# A minibinder's interface with a Streptomyces immunity protein

The target was an Immunity protein 35 domain-containing protein from Streptomyces.

Target sequence: MISQNDAFDAARTFLAGTEAGRTYTIVLQPELSTEHPIAWLVRFDSQEHLDTGDFTKAPFTRLVVVPKNGSAAHFPPSHLPVAEYLDRVARGEWPPNKA

Starting binder sequence: LKFLKKYLKMIDNDIKNKKFSKKELNIVKQIKILMEKFAKNFPPEEPPFFSEDFLEYVNVTIKLLKEIIKSGFKSYQPILNEQLKLQ

Co-folded model of the target and the binder:
Amino acid sequence: MISQNDAFDAARTFLAGTEAGRTYTIVLQPELSTEHPIAWLVRFDSQEHLDTGDFTKAPFTRLVVVPKNGSAAHFPPSHLPVAEYLDRVARGEWPPNKA
Amino acid sequence: LKFLKKYLKMIDNDIKNKKFSKKELNIVKQIKILMEKFAKNFPPEEPPFFSEDFLEYVNVTIKLLKEIIKSGFKSYQPILNEQLKLQ
């Protein structure tokens, strides 16, 4: 089980390898970050958006899911509320049915 | 979705061919950037719900579309109508 501080480190490492990390100056937001029973929810934004208020400079996704069990940090799907996504993962119902 | 690609082409043509004021051009360019991000990040399946970050992008795009329509560009109404469906 990983700590919240471990989750922030994992999120930084994950974001560095993404288009968001290459496009923007990433700022983690501990004060806005939350906890789900199975994952840390790490909020982030770009310094460019924070400085200007210009939403075209904000990353599309501004949340990293860091599973508490040490599985890979990742972006949540865009087609579900994040809590619903994590609830389905916790119930063993993700991904959706496959043939 | 196919509607995103159609409207991006319309917006590109409008930028190239329309005489926007400086303020109007800035608004339309912002709409273009946000819609390009939608096209790149739109979910592969048609979902019943959307994530909170997705909805924030939708709401900002709606705000900008309302501004350009108020400025006189009513041809953007169909784009606004599509964005309103996503809320």
């Amino acid at each position: 089980m990983i700590s919240q501080n471990d989750a922030f480190d994992a999120a930084r490492t994950f974001l560095a390898g993404t288009e968001a990390g290459r496009t923007y100056t990433i700022v983690l937001q501990p004060e806005l970050s939350t906890e789900h029973p199975i994952a840390w929810l790490v909020r982030f934004d770009s310094q460019e958006h924070l400085d200007t208020g210009d939403f075209t400079k904000a990353p599309f996704t501004r949340l990293v899911v860091v599973p508490k069990n040490g599985s890979a940090a990742h972006f949540p799907p865009s087609h579900l509320p994040v809590a619903e996504y994590l609830d389905r993962v916790a119930r063993g119902e993700w991904p959706p049915n496959k043939a | 979705l196919k509607f995103l690609k159609k409207y991006l082409k319309m917006i590109d043509n409008d930028i190239k061919n329309k005489k926007f004021s400086k303020k109007e051009l800035n608004i339309v360019k912002q709409i273009k950037i946000l819609m390009e991000k939608f096209a790149k990040n739109f979910p592969p399946e048609e979902p019943p719900f959307f994530s909170e970050d997705f909805l924030e992008y939708v709401n900002v795009t709606i705000k900008l579309l309302k501004e350009i329509i108020k400025s006189g560009f009513k041809s953007y109404q169909p784009i606004l109508n599509e964005q309103l469906k996503l809320q």

All structures and effects described here were computed, and remain plausible predictions that no measurement has verified.

## Around the target's F60 and its S78–V82 stretch

Round 1, F38Y with E52F, was predicted to be far worse than the start. The binder's F38, in helix 2, had rested on target F60, while E52, in helix 3, had lain against target P81 and hydrogen-bonded to the backbone of V82. The variant could not be placed reliably on the target, and neither mutation could be blamed alone. The start remained the running best.

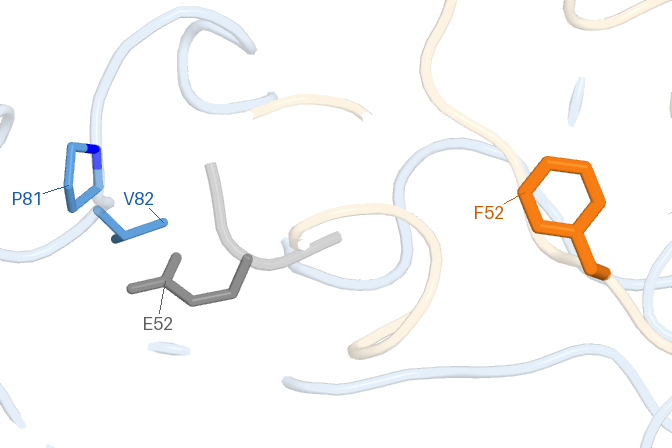
E52F beside target P81 and V82, with the variant laid onto the earlier pose, the old side chain gray, the new one orange and target residues blue. Only one of the repeated predictions is pictured each time, with dashes for its possible hydrogen bonds; the text follows the consensus of the predictions, so the two can differ.

In round 2's Q30K and F50P variant, the predicted hold on the target was stronger. Position 30, in helix 2, met target T56 as either residue, and loop position 50 still only grazed target S78 through P81. Nearby, the binder's P48 gained a contact with target L80. Proline may have favored a useful loop shape, but its effect was not isolated. Both mutations entered the running best.

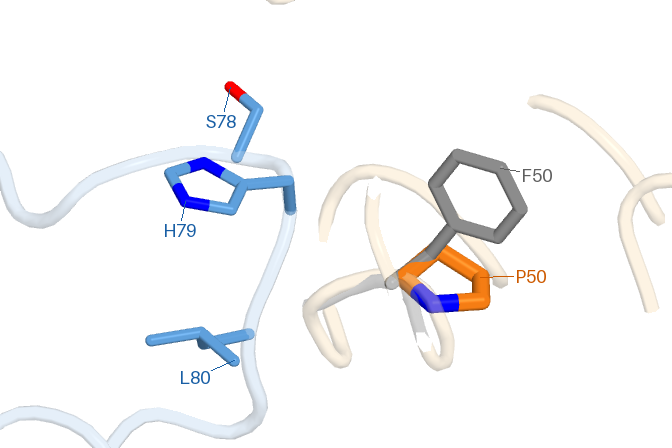
F50P beside target S78, H79 and L80.

Round 3 made Y57Q in helix 3, and its computed consequence for complex formation was negligible. Glutamine lay against target F55 and F60 as tyrosine had, suggesting that an aromatic ring was dispensable here. The binder's loop gave up contacts with target H79 and L80, while its F42 and F49 found new ones. The mutation was not kept.

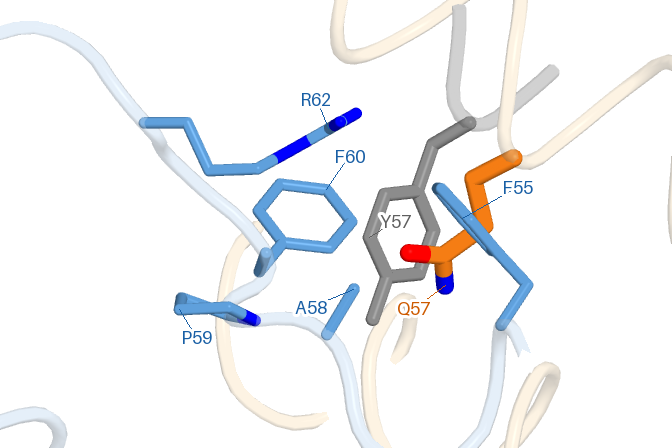
Y57Q among target F55, A58, P59, F60 and R62.

## Helix 2 and the start of helix 3

Round 4, I33L with D53H, drew a far worse prediction and was set aside. I33, in helix 2, had touched target T56. D53, in helix 3, had formed salt bridges with target R43 and R62 and hydrogen bonds to the backbone of R62 and L63. No dependable bound arrangement emerged for the variant. Removing a negative charge from beside two arginines was a plausible cause, though I33L could have contributed.

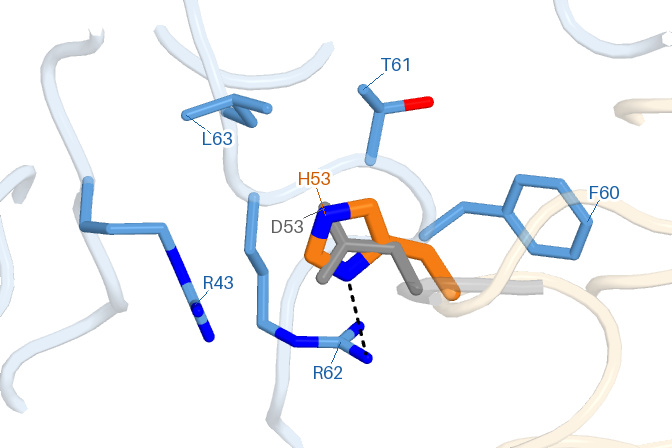
D53H with target R43, F60, T61, R62 and L63.

In round 5's I33P variant, the modelled hold on the target was weaker. Proline still touched target T56, and the binder's F49 replaced P48 against target L80, so the contacts explained little. Proline lacks the backbone NH that a helix uses for hydrogen bonding, and it probably strained helix 2. I33 stayed.

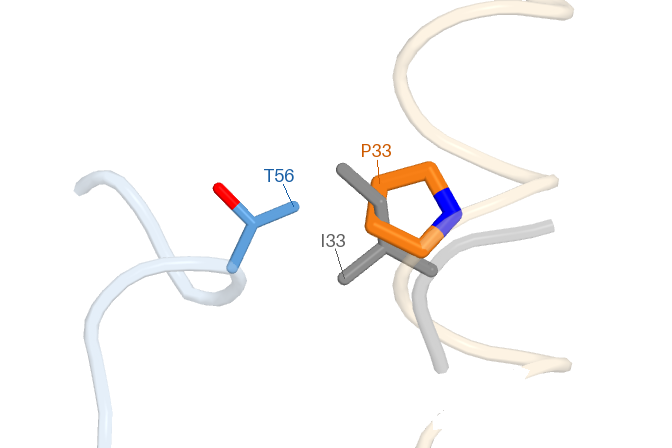
I33P next to target T56.

Round 6 brought K37N, with no clear consequence for predicted complex formation. From helix 2, lysine had hydrogen-bonded to target Y24 and the backbone of T56 and A58, whereas asparagine merely brushed target F60. In the binder's loop, F49 took over from three prolines against target H79 and L80, which may have offset the lost bonds. The running best kept K37.

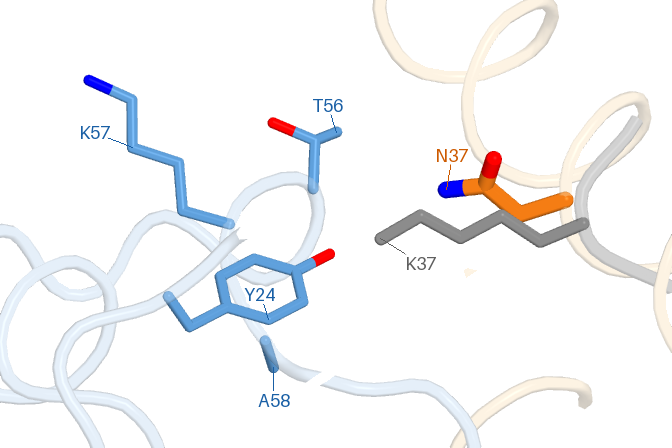
K37N with target Y24, T56, K57 and A58.

## Helix 3 against the target's F55, F60 and R62

Round 7, E45D with Y57M, was predicted to make little difference. In the binder's loop, E45 had touched and hydrogen-bonded to target H79, but the shorter aspartate found no lasting partner. Methionine preserved the contacts with target F55 and F60, while the binder's K37 lost its bond to the target's T56 backbone. The E45 contact thus seemed expendable, unless the two mutations offset each other. Neither was retained.

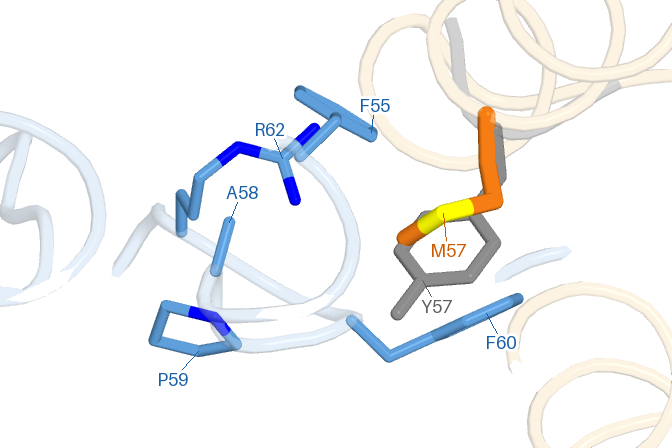
Y57M among target F55, A58, P59, F60 and R62.

In round 8's Y57T variant, the computed hold on the target was stronger, and the mutation joined the running best. Threonine met the same target rings, F55 and F60, while the binder's P48 left target L80 and its E52 lost the bond to target V82. The contacts did not explain the gain. Perhaps a compact side chain fitted beside these rings more comfortably than tyrosine, glutamine or methionine.

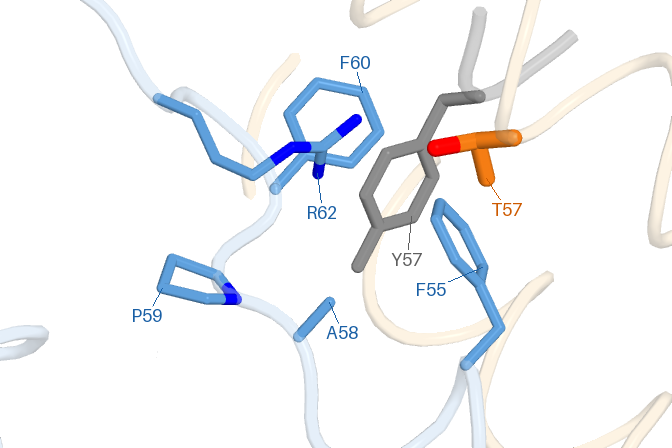
Y57T among target F55, A58, P59, F60 and R62.

Round 9 made E56D, and expected complex formation stayed about level. The shorter acid kept both the salt bridge with target R62 and the contact with target F55, although the binder's T57 slipped off that ring. Either acid apparently served at this helix 3 position, and E56 remained.

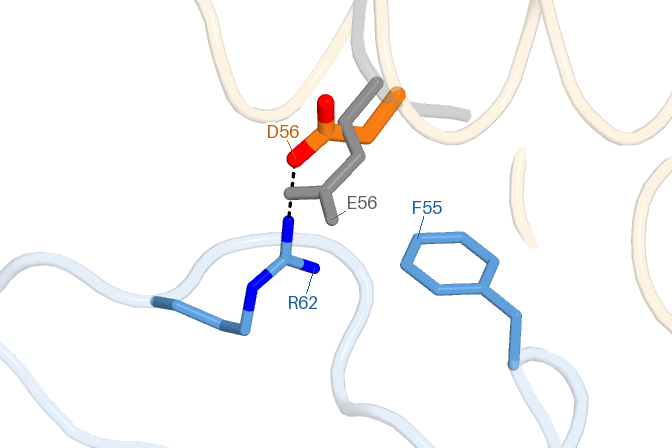
E56D beside target F55 and R62.

Round 10, D53E, was predicted to be far worse. Aspartate had bridged both target R43 and R62 and hydrogen-bonded to the R62 backbone. Glutamate kept the R43 bridge and still touched R62, but lost both polar links to it. Since the charge was unchanged, the extra methylene probably carried the carboxylate out of position. The two acids were not interchangeable here, and D53 stayed.

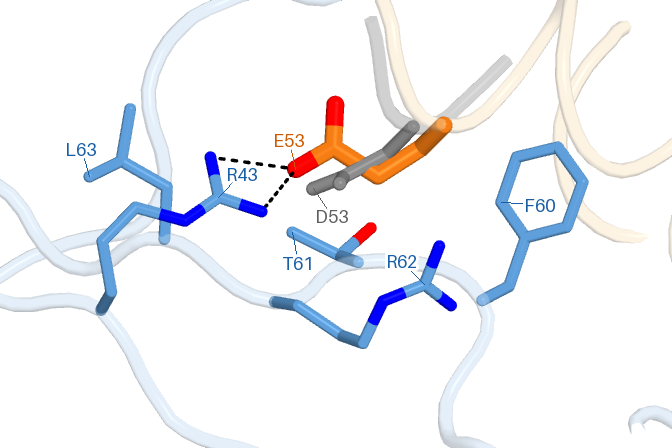
D53E with target R43, F60, T61, R62 and L63.

## The end of helix 2 and the adjoining loop

In round 11's K37S variant, the predicted hold on the target was weaker, so lysine was retained. Serine lost the hydrogen bonds to target Y24, T56 and A58 and scarcely reached F60, while the binder's D53 added a contact with target T61. Asparagine had lost the same bonds without penalty, so their loss was not the whole explanation. The loop rearrangement seen with asparagine was absent here, which may have mattered.

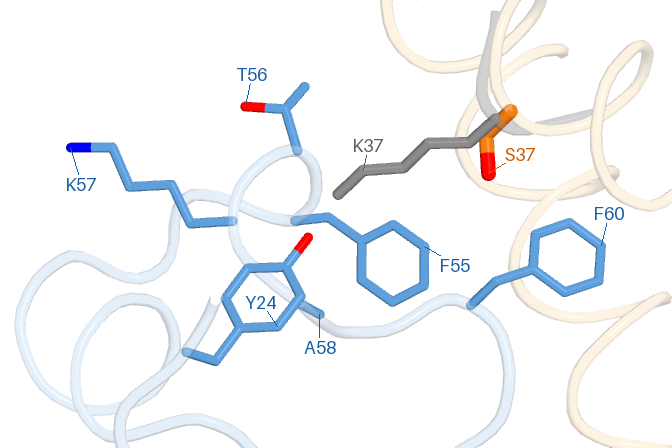
K37S with target Y24, F55, T56, K57, A58 and F60.

Round 12 introduced N41D, and its computed consequence for complex formation was a loss. Both residues lay against target F60 from the end of helix 2, so the contacts offered no explanation. A charged group is costlier to withdraw from water than an amide, which may have counted against aspartate beside a nonpolar ring. N41 was kept.

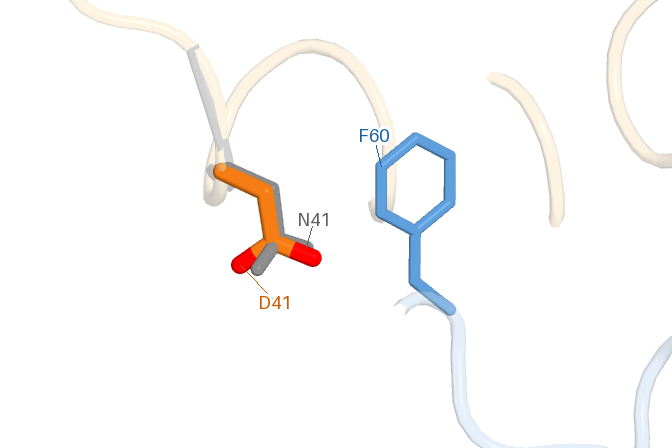
N41D next to target F60.

Round 13, F38M with F49Y, was predicted to be better and became the running best. Methionine only skimmed target F60, where phenylalanine had sat against it. At loop position 49, the backbone hydrogen bond moved from target S78 to L80, and tyrosine stayed against P81 while giving up packing with H79 and L80. Elsewhere, the binder's N41 backbone bonded to target S78, its E52 regained the bond to target V82, and its D53 touched target T61. The benefit may have come from this wider resettling, and neither mutation could take sole credit.

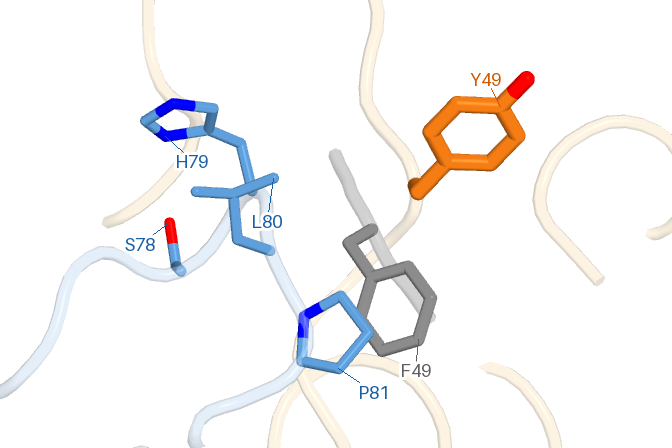
F49Y beside target S78, H79, L80 and P81.

## Helix 3 and its neighbors

In round 14's E52I and T57L variant, the modelled hold on the target was weaker. Isoleucine made no stable contact where glutamate had engaged target P81 and the V82 backbone. Leucine still met target F55 and F60, and several contacts shifted around the binder's loop, with N41 losing its bond to target S78. Either the missing glutamate or the greater bulk at binder position 57 could have been responsible. Both mutations were dropped.

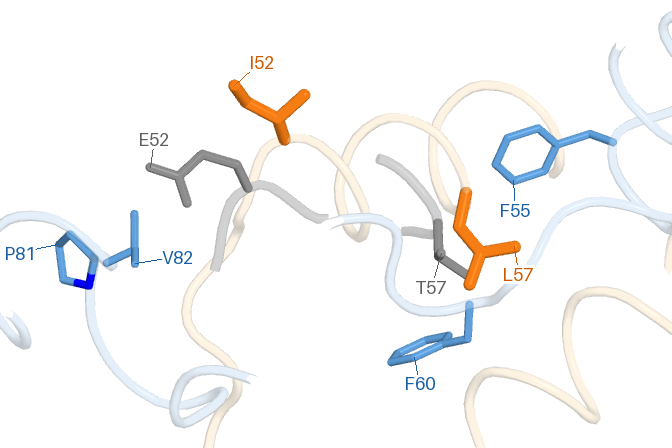
T57L and E52I with target F55, F60, P81 and V82.

Round 15 paired K37V with D53Q, and the predicted consequence for complex formation was a large loss. Both new side chains simply leaned on target F60. Gone were the lysine's hydrogen bonds, the aspartate's salt bridges with target R43 and R62, and the bridge from binder K40 to target E19. Round 10 made D53Q the likelier culprit, but the pair was not separated. The running best stood.

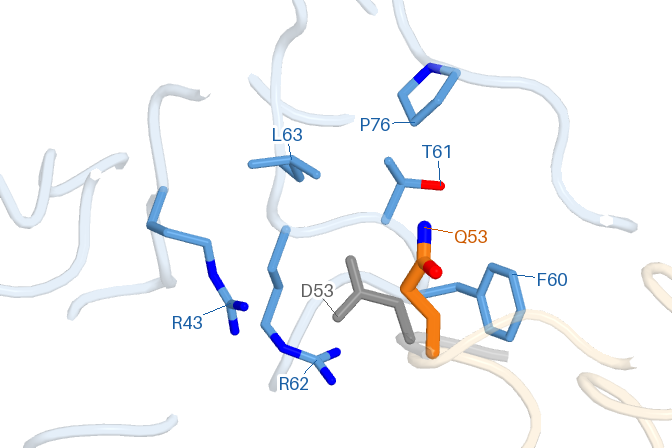
D53Q with target R43, F60, T61, R62, L63 and P76.

Round 16, T57K, drew a far worse prediction and was not kept. Lysine maintained contact with target F55 and F60 and added a hydrogen bond to the F60 backbone, but it brought a positive charge close to target R62. The salt bridges from binder D53 to target R62 and from binder K40 to target E19 disappeared. Repulsion and the broken pairings probably outweighed the new bond.

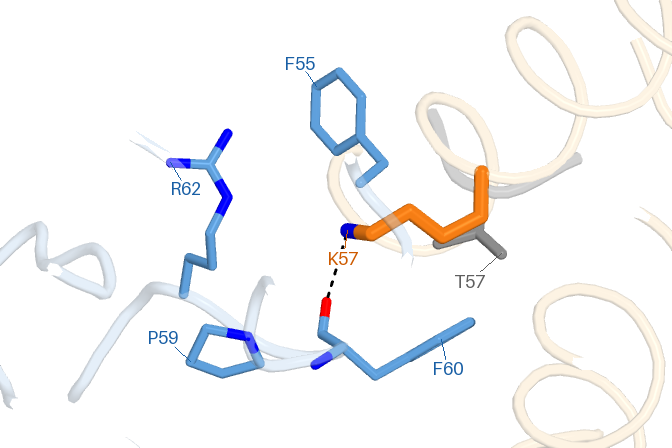
T57K among target F55, P59, F60 and R62.

In round 17's P50N and F54A variant, the expected hold on the target was essentially unchanged. Asparagine formed a backbone-to-backbone hydrogen bond with target S78, which proline had only grazed. In helix 3, alanine still reached target F60. The binder's F42 also moved onto that ring as its K37 left, perhaps making up for the smaller side chain. Neither mutation was carried forward.

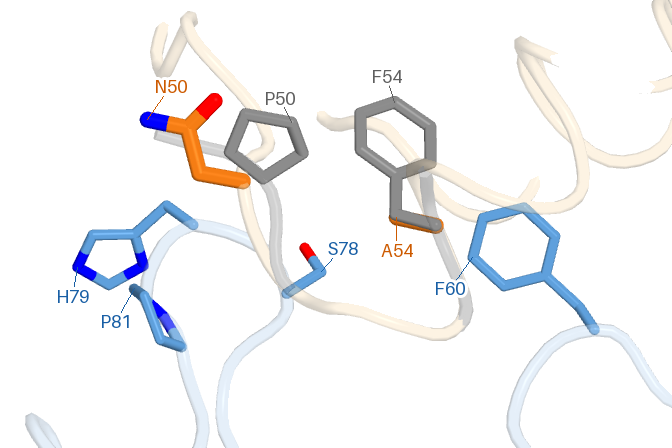
P50N and F54A with target F60, S78, H79 and P81.

## The interface as a whole

The best design overall was that of round 13, carrying Q30K, F38M, F49Y, F50P and Y57T. It was predicted to be far better than the start, and its interface was modelled with confidence.

Final binder sequence: LKFLKKYLKMIDNDIKNKKFSKKELNIVKKIKILMEKMAKNFPPEEPPYPSEDFLETVNVTIKLLKEIIKSGFKSYQPILNEQLKLQ

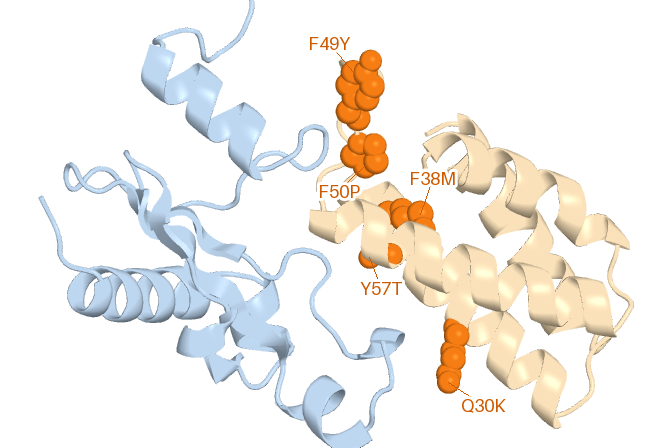
The whole final complex, with the target pale blue, the binder pale orange and side chains that differ from the start as orange spheres.

The predictions most clearly favored aspartate at binder position 53, paired with target R43 and R62. Every variant that replaced it fared far worse, even with glutamate. Either acid served at binder position 56, while position 57 did best with a small, neutral threonine against target F55 and F60. The binder's K30, I33, L34, N41, F54 and V60 completed the cover over target F55, T56 and F60.

Around these, the favored design used K37 to hydrogen-bond to target Y24 and nearby backbone, although asparagine was tolerated, and K40 to pair with target E19. Its P43, Y49, S51 and E52 followed the target's S78–V82 stretch through packing and hydrogen bonds to the backbone. Support for K30, M38, Y49, P50 and E52 came only from paired mutations. The predictions argued against proline at binder position 33, serine at 37, aspartate at 41, and especially a positive charge at 57, beside the target's R62.